Target: peptidyl-tRNA hydrolase, from Bacillales (possibly one domain of it): MDIKQYLLVNKEVELSPGKLAVQTAHTAARFERAVAKGIYPPLFSTDSYEAWVSGEEKKIAVRASQKQMEKLEAEGWICVRDNGHTEVEAGTLTVVISPPLSPEELPGWLKRLQLYK
Starting nanobody, numbered sequentially along the chain: QVQLVESGGGLVQAGGSLRLSCAASGRTQGLIIYGWFRQAPGKEREIVGAIDLLEDTTYYADSVRGRVTISRDYAQNTVYLQMNSLKPEDTAVYYCAATPKSLPPGRLSESDYRYWGQGTQVTVSS

Computed backbone of the complex, before any changes:
């Protein structure tokens, strides 16, 4: 019953509060558009999504490394890149978002990530 | 394990039209950006255009502007390249490519594309 959607924020990129707010909003909106089009990222469960949408739609922000976020992008996780904070040509990953996950669906590596404060 | 297979190539007269298909199979989850590239004999491979299947946005190179359209079959895992008003200089091997990289199609370079098809030959006779 404690179903949460995780926002993985790049701990190696400095984001002002306003930029962080916009980047997370953009990422969440992309996730919902993907679901609406039947594009489901890894670990997506229809049952968990429907239970989560019917409840509080809890989200939690956690810290992730650039390397880990690039791996998740390659695996098909929904994410956002931003050109304004990096020297890289394609921009740097700022936020990666999970589907809503129950405790049983939550990977151990994701459970161990530190909260974004 | 993603496979991209192009089809629909062949010989066509100048001024004609041709529709290429790119069928994607395997672990295609998260592959929302598809690009079409071409390589003429003795030339560097160049982008023709790309599509973002999530945002339904497209990008087209100036060299083919107004003559090509990239579309998708919503029910199938297939992307199309419609080419019209073909010219002899459109003769090339055409490649389908895909990437999980989260950027608009017009901001991606060839090196951003991870998966590539084998190519299909298009020959435009004068």
């Amino acid at each position: 019953m404690d179903i949460k959607q995780y926002l993985l924020v790049n701990k190696e990129v400095e984001l002002s509060p306003g930029k962080l707010a916009v980047q997370t909003a953009h990422t969440a909106a992309r996730f919902e558009r993907a679901v609406a089009k039947g594009i489901y990222p890894p670990l997506f469960s229809t049952d968990s999504y429907e239970a989560w949408v019917s409840g509080e739609e809890k989200k939690i922000a956690v810290r992730a490394s650039q390397k880990q976020m690039e791996k998740l992008e390659a695996e098909g996780w929904i994410c956002v890149r931003d050109n304004g904070h990096t020297e890289v040509e394609a921009g740097t990953l700022t936020v990666v978002i999970s589907p809503p996950l129950s405790p049983e669906e939550l990977p151990g590596w994701l459970k161990r990530l530190q909260l974004y404060k | 394990q993603v496979q991209l297979v192009e089809s629909g190539g062949g010989l066509v007269q100048a001024g004609g039209s041709l529709r290429l298909s790119c069928a994607a199979s395997g672990r295609t989850q998260g592959l929302i950006i598809y690009g079409w590239f071409r390589q003429a004999p003795g030339k560097e491979r160049e982008i023709v255009g790309a599509i973002d299947l999530l945002e339904d946005t497209t990008y087209y190179a100036d060299s083919v502007r107004g003559r090509v359209t990239i579309s998708r079959d919503y029910a199938q895992n297939t992307v199309y390249l419609q080419m019209n008003s073909l010219k002899p200089e459109d003769t090339a091997v055409y490649y389908c490519a895909a990437t999980p990289k989260s950027l608009p199609p017009g901001r991606l370079s060839e090196s951003d594309y991870r998966y590539w098809g084998q190519g299909t030959q298009v020959t435009v006779s004068s």
Nobody measured binding here; the structures and the effects of every edit are the output of a structure prediction model.

The first candidate carried Q29F, an edit in CDR1, and the calculation favored it over the starting design. Gln29 had used its side chain to hydrogen-bond the backbone of the target's Tyr40 and Pro41, while lying against Tyr40, Pro41 and Pro42. Phe29 gave up those hydrogen bonds and rested on the two prolines. An aromatic ring probably suits a proline-rich surface better than an amide does. Leu53 of the binder also gained a backbone hydrogen bond to Lys37 of the target. Q29F was carried forward, and this design became the reference.

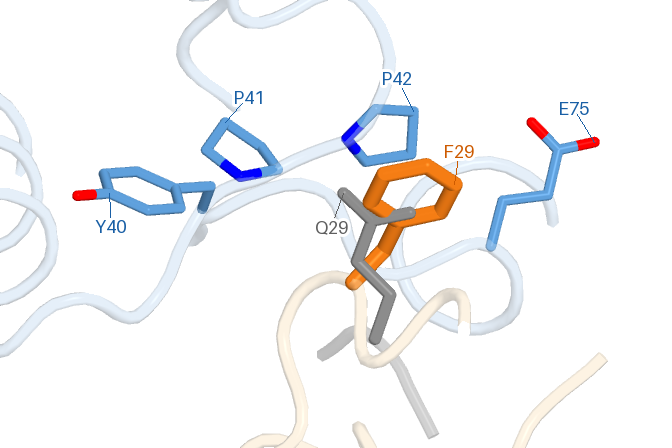
Close-up of Q29F, with the old side chain in gray, the new one in orange and the target's Tyr40, Pro41, Pro42 and Glu75 in blue. These views use one predicted model apiece and draw its polar contacts as dashes; only those that persist from model to model count as bonds in the text.

Next came L54R, in CDR2. Predicted binding was much weaker, and the reference stood. Leu54 had sat against the target's Arg30, Arg33 and Ala34, with its backbone hydrogen-bonded to Lys37. The model could not place Arg54 reliably, so its new contacts are unknown. A likely reason for the loss is that a positive charge was brought to a patch already rich in arginine and lysine.

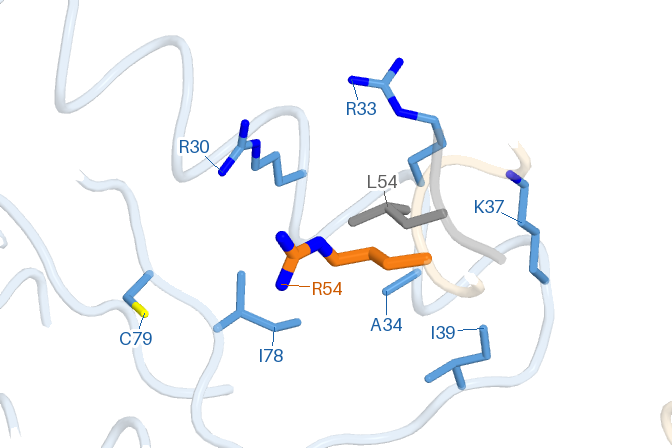
Close-up of L54R near the target's Arg30, Arg33, Ala34 and Lys37.

The third candidate tested L31M, in CDR1. The calculation was indifferent, and the edit was not kept. Neither Leu31 in the reference nor Met31 in the candidate held a lasting contact with the target. Swapping one flexible, greasy side chain for another of similar size would be expected to change little there.

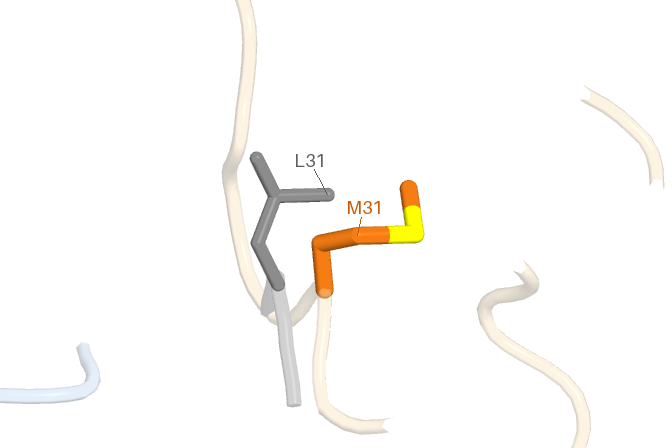
Close-up of L31M, with no target residue near enough to be drawn.

K101P, in CDR3, followed. Predicted binding was about level with the reference, which stayed in place. Lys101 had made only a glancing contact with the target's Glu73, and Pro101 made none that lasted. Nearby, Pro100 no longer rested on Ala74, and Ser102 lost its backbone hydrogen bond to Glu73. Binder Arg72 also no longer sat close to the target's Lys37, a pairing of like charges. Relief from unfavorable charge may have offset the lost contacts.

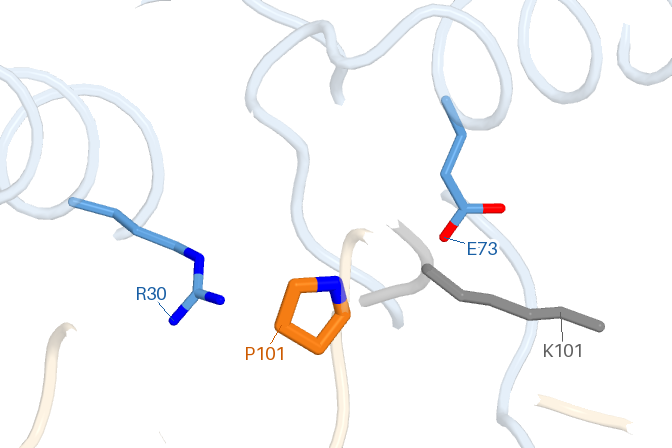
Close-up of K101P near the target's Arg30 and Glu73.

Another candidate combined two edits, G30Y/L53Q, one in CDR1 and one in CDR2. The pair was strongly disfavored by the calculation, and neither edit was kept. Gly30 had lightly touched Ile39, Tyr40 and Gly76 of the target, while the backbone of Leu53 had hydrogen-bonded Lys37. Neither new residue was placed with confidence. Tyr30 may have been too bulky for the space glycine left, but the result cannot be assigned to either edit alone.

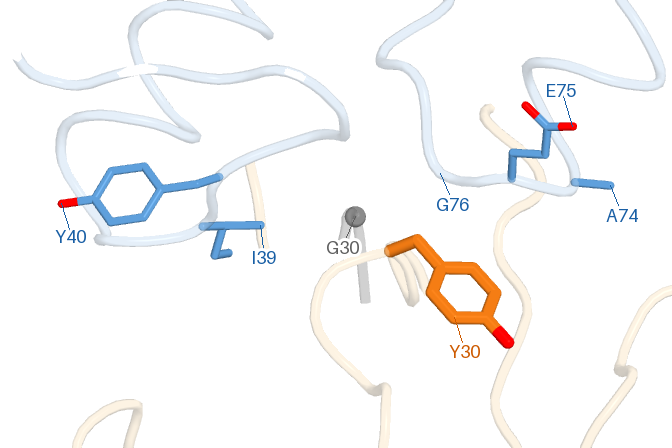
Close-up of G30Y near the target's Ile39, Tyr40, Ala74, Glu75 and Gly76.

F29G/R114Q paired an edit in CDR1 with one in CDR3. Predicted binding hardly moved, and the reference was unchanged. Without its ring, position 29 lost its hold on Pro41 and Pro42 and only grazed Tyr40 and Gly76. At position 114, Arg had made a slight contact with Ala74, whereas the side chain of Gln114 hydrogen-bonded that residue's backbone. The new polar contact may have compensated for the lost ring, though the two effects were not separated.

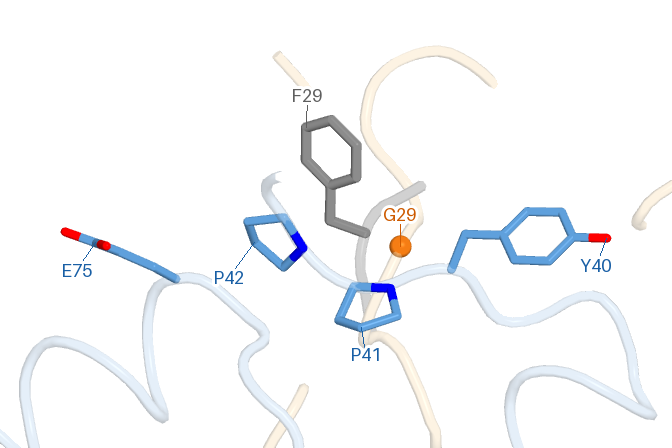
Close-up of F29G near the target's Tyr40, Pro41, Pro42 and Glu75.

The candidate after that joined F29D in CDR1 to E55Q in CDR2. It was strongly disfavored, so Phe29 and Glu55 remained. In the reference, Phe29 covered Pro41 and Pro42, and Glu55 formed salt bridges with the target's Arg30 and Arg33. The model settled on no dependable position for either replacement. The pair removed both an aromatic surface and a negative charge facing two arginines, which plausibly hurt, but the share of each is unknown.

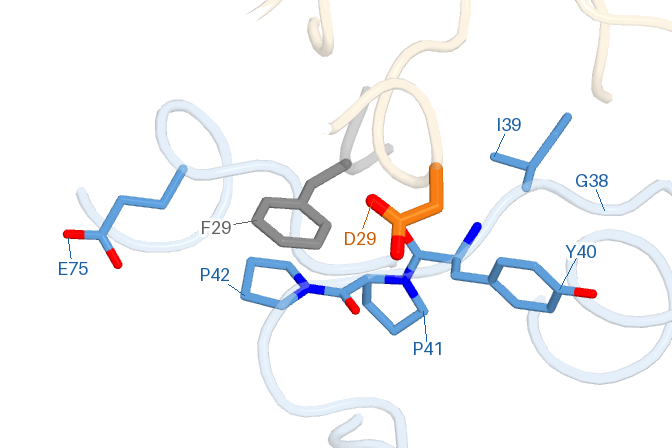
Close-up of F29D, laid onto the earlier design's pose, near the target's Tyr40, Pro41, Pro42 and Glu75.

G30F returned to CDR1 as a single edit. Predicted binding was weaker than the reference, and Gly30 was retained. The glycine's light contacts with Ile39, Tyr40 and Gly76 gave way to a ring lying against Glu75 and Gly76. Elsewhere, Lys101 came to rest on Glu73, and the side chain of Ser102 hydrogen-bonded the backbone of Cys79. The added contacts do not explain the loss; the large ring may simply have been a poor fit in a tight spot.

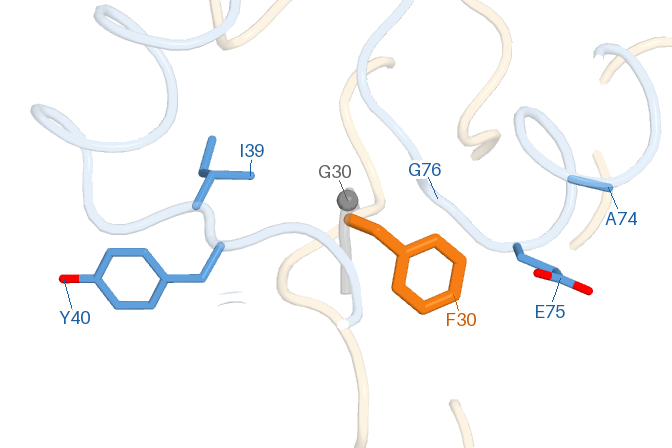
Close-up of G30F near the target's Ile39, Tyr40, Ala74, Glu75 and Gly76.

D56Q, in CDR2, was tried next. The calculation saw little difference, and Asp56 stayed. Its salt bridge with Lys37 was replaced by a faint contact from Gln56. The backbones of Leu53 and Leu54 also lost their hydrogen bonds to Lys37, although the Leu54 side chain now leaned on that lysine and binder Arg72 no longer crowded it. These gains and losses may have roughly cancelled.

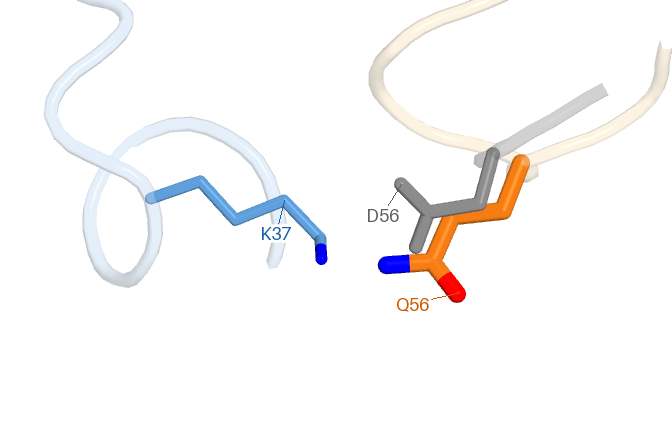
Close-up of D56Q near the target's Lys37.

The following candidate carried K101S, in CDR3. It was strongly favored by the calculation and became the new reference, with Phe29 and Ser101 together. Ser101 itself touched the target only lightly, at Arg30 and Glu73, much as Lys101 had touched Glu73. Around it, Pro100 gained contact with Gly76, and Ser102 gained contact with Arg81. Removing a long, positively charged side chain from the neighborhood of the target's arginines probably helped.

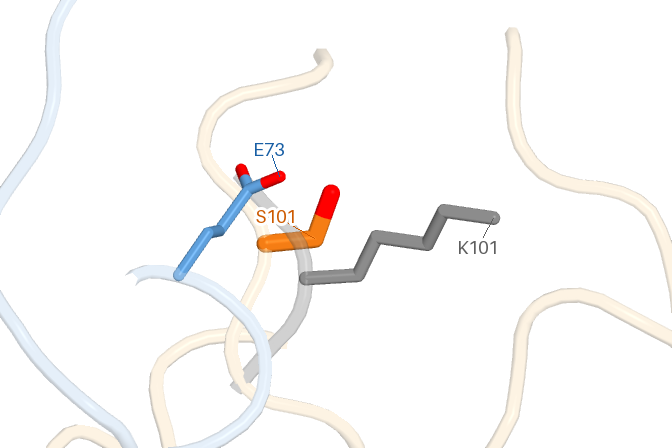
Close-up of K101S near the target's Glu73.

S101R then tested the same CDR3 position. Predicted binding fell far below the reference, and Ser101 was kept. Arg101 did form a salt bridge with Glu73, but it also placed its positive charge close to the target's Arg81. Pro100 lost its contact with Gly76, and Ser102 lost its contact with Arg81. Repulsion from Arg81 is a reasonable inference, and the salt bridge evidently did not make up for the cost in the model.

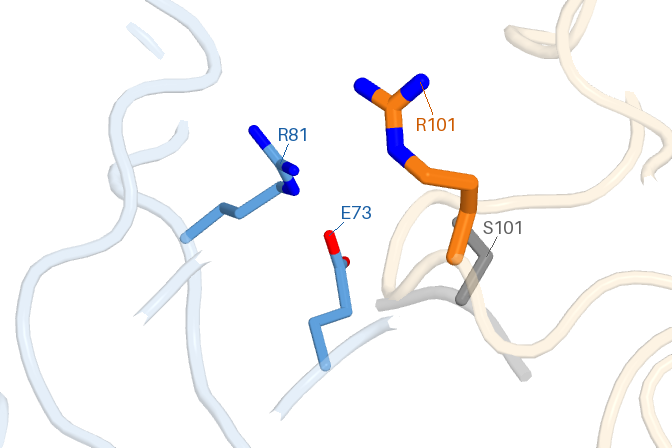
Close-up of S101R near the target's Glu73 and Arg81.

F29N put a small polar side chain into CDR1. This edit was strongly disfavored, leaving Phe29 in the reference. On contacts alone the result is surprising: Asn29 still lay against Pro41 and Pro42, and its side chain added a hydrogen bond to the backbone of Tyr40. The listed contacts do not account for the drop. Losing the aromatic surface may have mattered more than gaining the hydrogen bond.

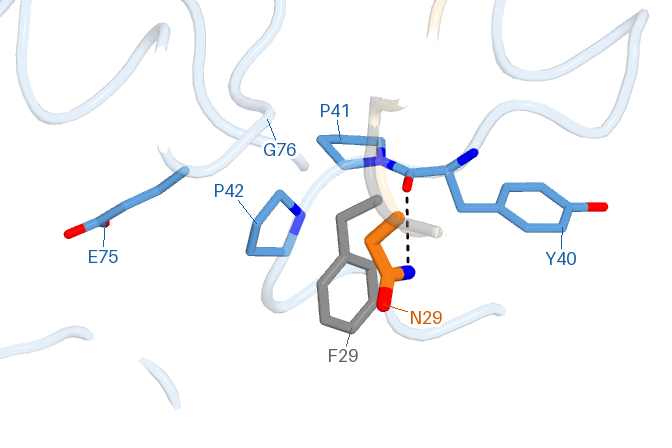
Close-up of F29N near the target's Tyr40, Pro41, Pro42, Glu75 and Gly76.

With L103R, the edit moved to the middle of CDR3. Predicted binding was about the same, and Leu103 remained. Leu103 had rested against the target's Arg81, and Arg103 still did, now with two positive charges near each other. The longer side chain may have kept enough contact to offset that repulsion.

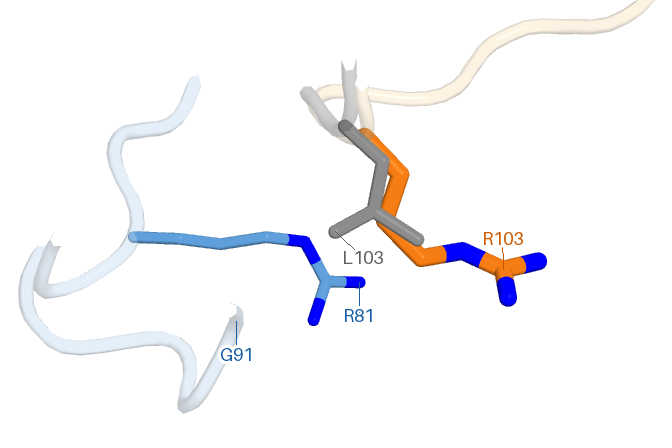
Close-up of L103R near the target's Arg81 and Gly91.

F29L/R114Y changed CDR1 and CDR3 together. The calculation strongly disfavored the pair, and the reference held. Leu29 lost the contact with Pro41 and Pro42, though its backbone hydrogen-bonded the backbone of Tyr40. Tyr114 lay against Ala74, as Arg114 had. The visible change was therefore at position 29, where leucine offers no aromatic ring, but a contribution from Tyr114 cannot be excluded.

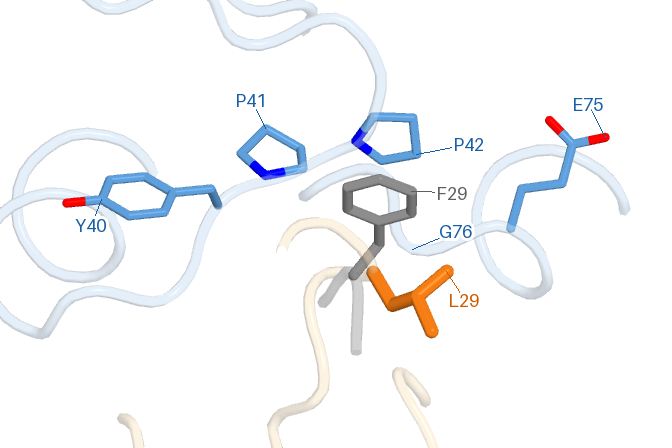
Close-up of F29L near the target's Tyr40, Pro41, Pro42, Glu75 and Gly76.

Another double candidate, L31V/P100N, spanned CDR1 and CDR3. Predicted binding was much weaker, and neither edit was adopted. Leu31 had brushed Ile39, a contact Val31 did not keep. Asn100 stayed against Ala74 and Gly76, and its side chain gained a hydrogen bond to the backbone of Ala74, yet Ser102 lost its contact with Arg81. These modest changes do not explain so large a drop, and the two edits were never tested apart.

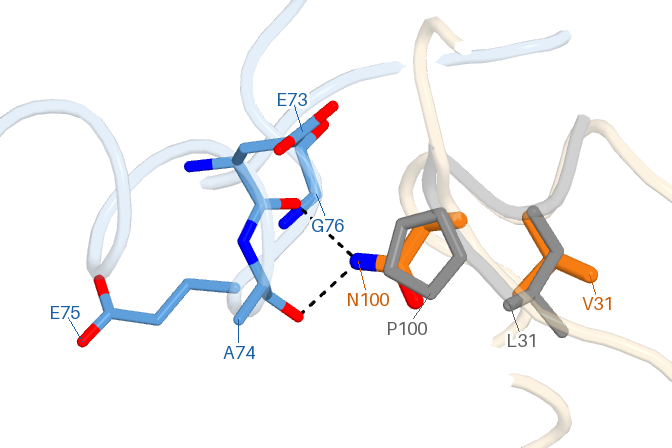
Close-up of L31V and P100N near the target's Glu73, Ala74, Glu75 and Gly76.

L54D revisited CDR2 with a negative charge. It too was strongly disfavored, and Leu54 stayed. The leucine's contacts with Arg30, Arg33 and Ala34, and its backbone hydrogen bond to Lys37, had no confident replacement in the model. Since an acid might have been expected to attract those basic residues, the loss suggests that the greasy surface of leucine mattered more here than charge.

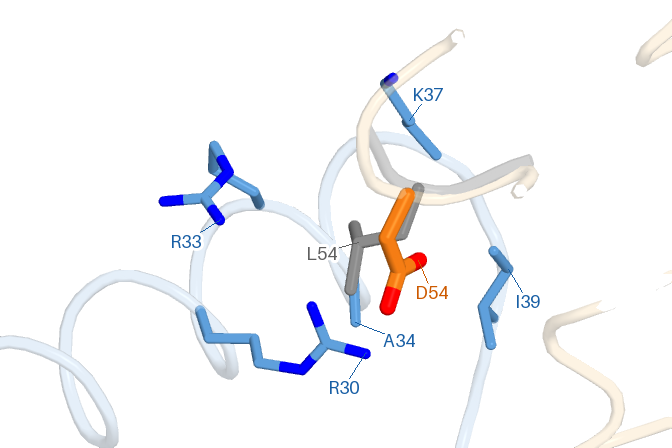
Close-up of L54D, laid onto the earlier design's pose, near the target's Arg30, Arg33, Ala34 and Lys37.

L53V/R114Q joined an edit in CDR2 to one in CDR3. The calculation favored the pair, and both edits entered the reference beside Phe29 and Ser101. Val53 gave up the backbone hydrogen bond to Lys37 and only skimmed Lys37 and Ile39. Tyr74, in the framework, gained a hydrogen bond to Lys37, while the side chain of Gln114 hydrogen-bonded the backbone of Ala74. The new polar contacts may have outweighed the lost one, but the credit cannot be divided between the edits.

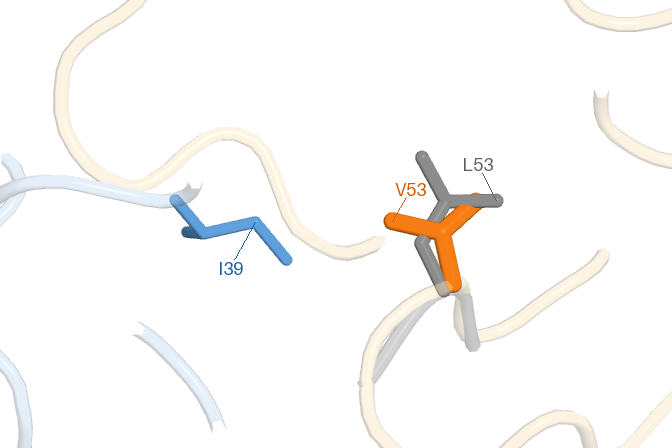
Close-up of L53V near the target's Ile39.

G30A, in CDR1, was compared with that updated reference. Predicted binding was far weaker, and Gly30 was kept. The backbone hydrogen bond between Gly30 and Tyr40 disappeared, and Ala30 lay against Gly76 instead. Farther away, the side chain of Arg107 lost its hydrogen bond to the backbone of Glu89. Even one added methyl group may have been too much for this position.

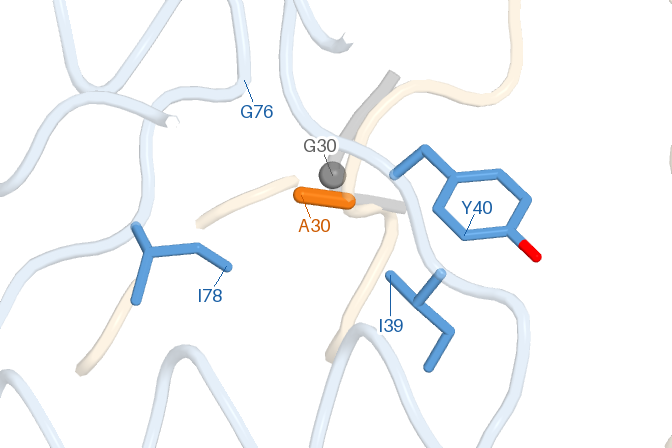
Close-up of G30A near the target's Ile39, Tyr40, Gly76 and Ile78.

The best design overall was therefore the reference carrying Q29F/L53V/K101S/R114Q, whose predicted binding was far stronger than that of the start.
Final design: QVQLVESGGGLVQAGGSLRLSCAASGRTFGLIIYGWFRQAPGKEREIVGAIDVLEDTTYYADSVRGRVTISRDYAQNTVYLQMNSLKPEDTAVYYCAATPSSLPPGRLSESDYQYWGQGTQVTVSS

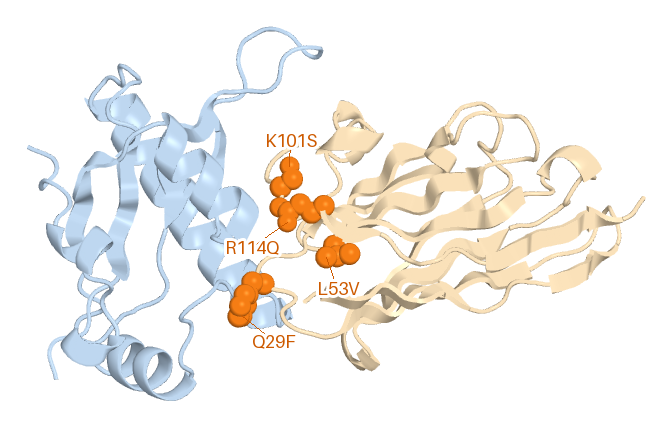
The whole final complex, with the target in pale blue, the binder in pale orange and the side chains that differ from the start as orange spheres.

Taken together, the predictions favored a binder that laid greasy surface on the target's prolines and helix, met its basic residues with acids, and kept extra positive charge away from them. At position 29, phenylalanine was preferred over glutamine and asparagine against Pro41 and Pro42. Aspartate and leucine also fared badly, but only alongside other edits, and glycine paired with R114Q held level, so the ring was helpful rather than proven essential. Position 30 favored glycine: alanine and phenylalanine each weakened predicted binding, and tyrosine failed in a pair.

Leucine at position 54 was the clearest requirement in CDR2, since either charge there was strongly disfavored. Glu55 faced Arg30 and Arg33 with suitable charge, though its loss was tested only together with F29D. Asp56 paired with Lys37, yet glutamine did about as well. Position 53 accepted valine, at least alongside R114Q.

In CDR3, position 101 favored small, polar serine. Lysine and proline were less favored, and arginine was strongly disfavored despite its salt bridge with Glu73. Leucine and arginine were about equal at position 103. Gln114 offered a hydrogen bond to the backbone of Ala74, but its benefit was never isolated, and the case for Pro100 over asparagine has the same limit. The broader lesson is that a new contact alone did not ensure stronger predicted binding: the side chain also had to suit the size, polarity and charge of its surroundings.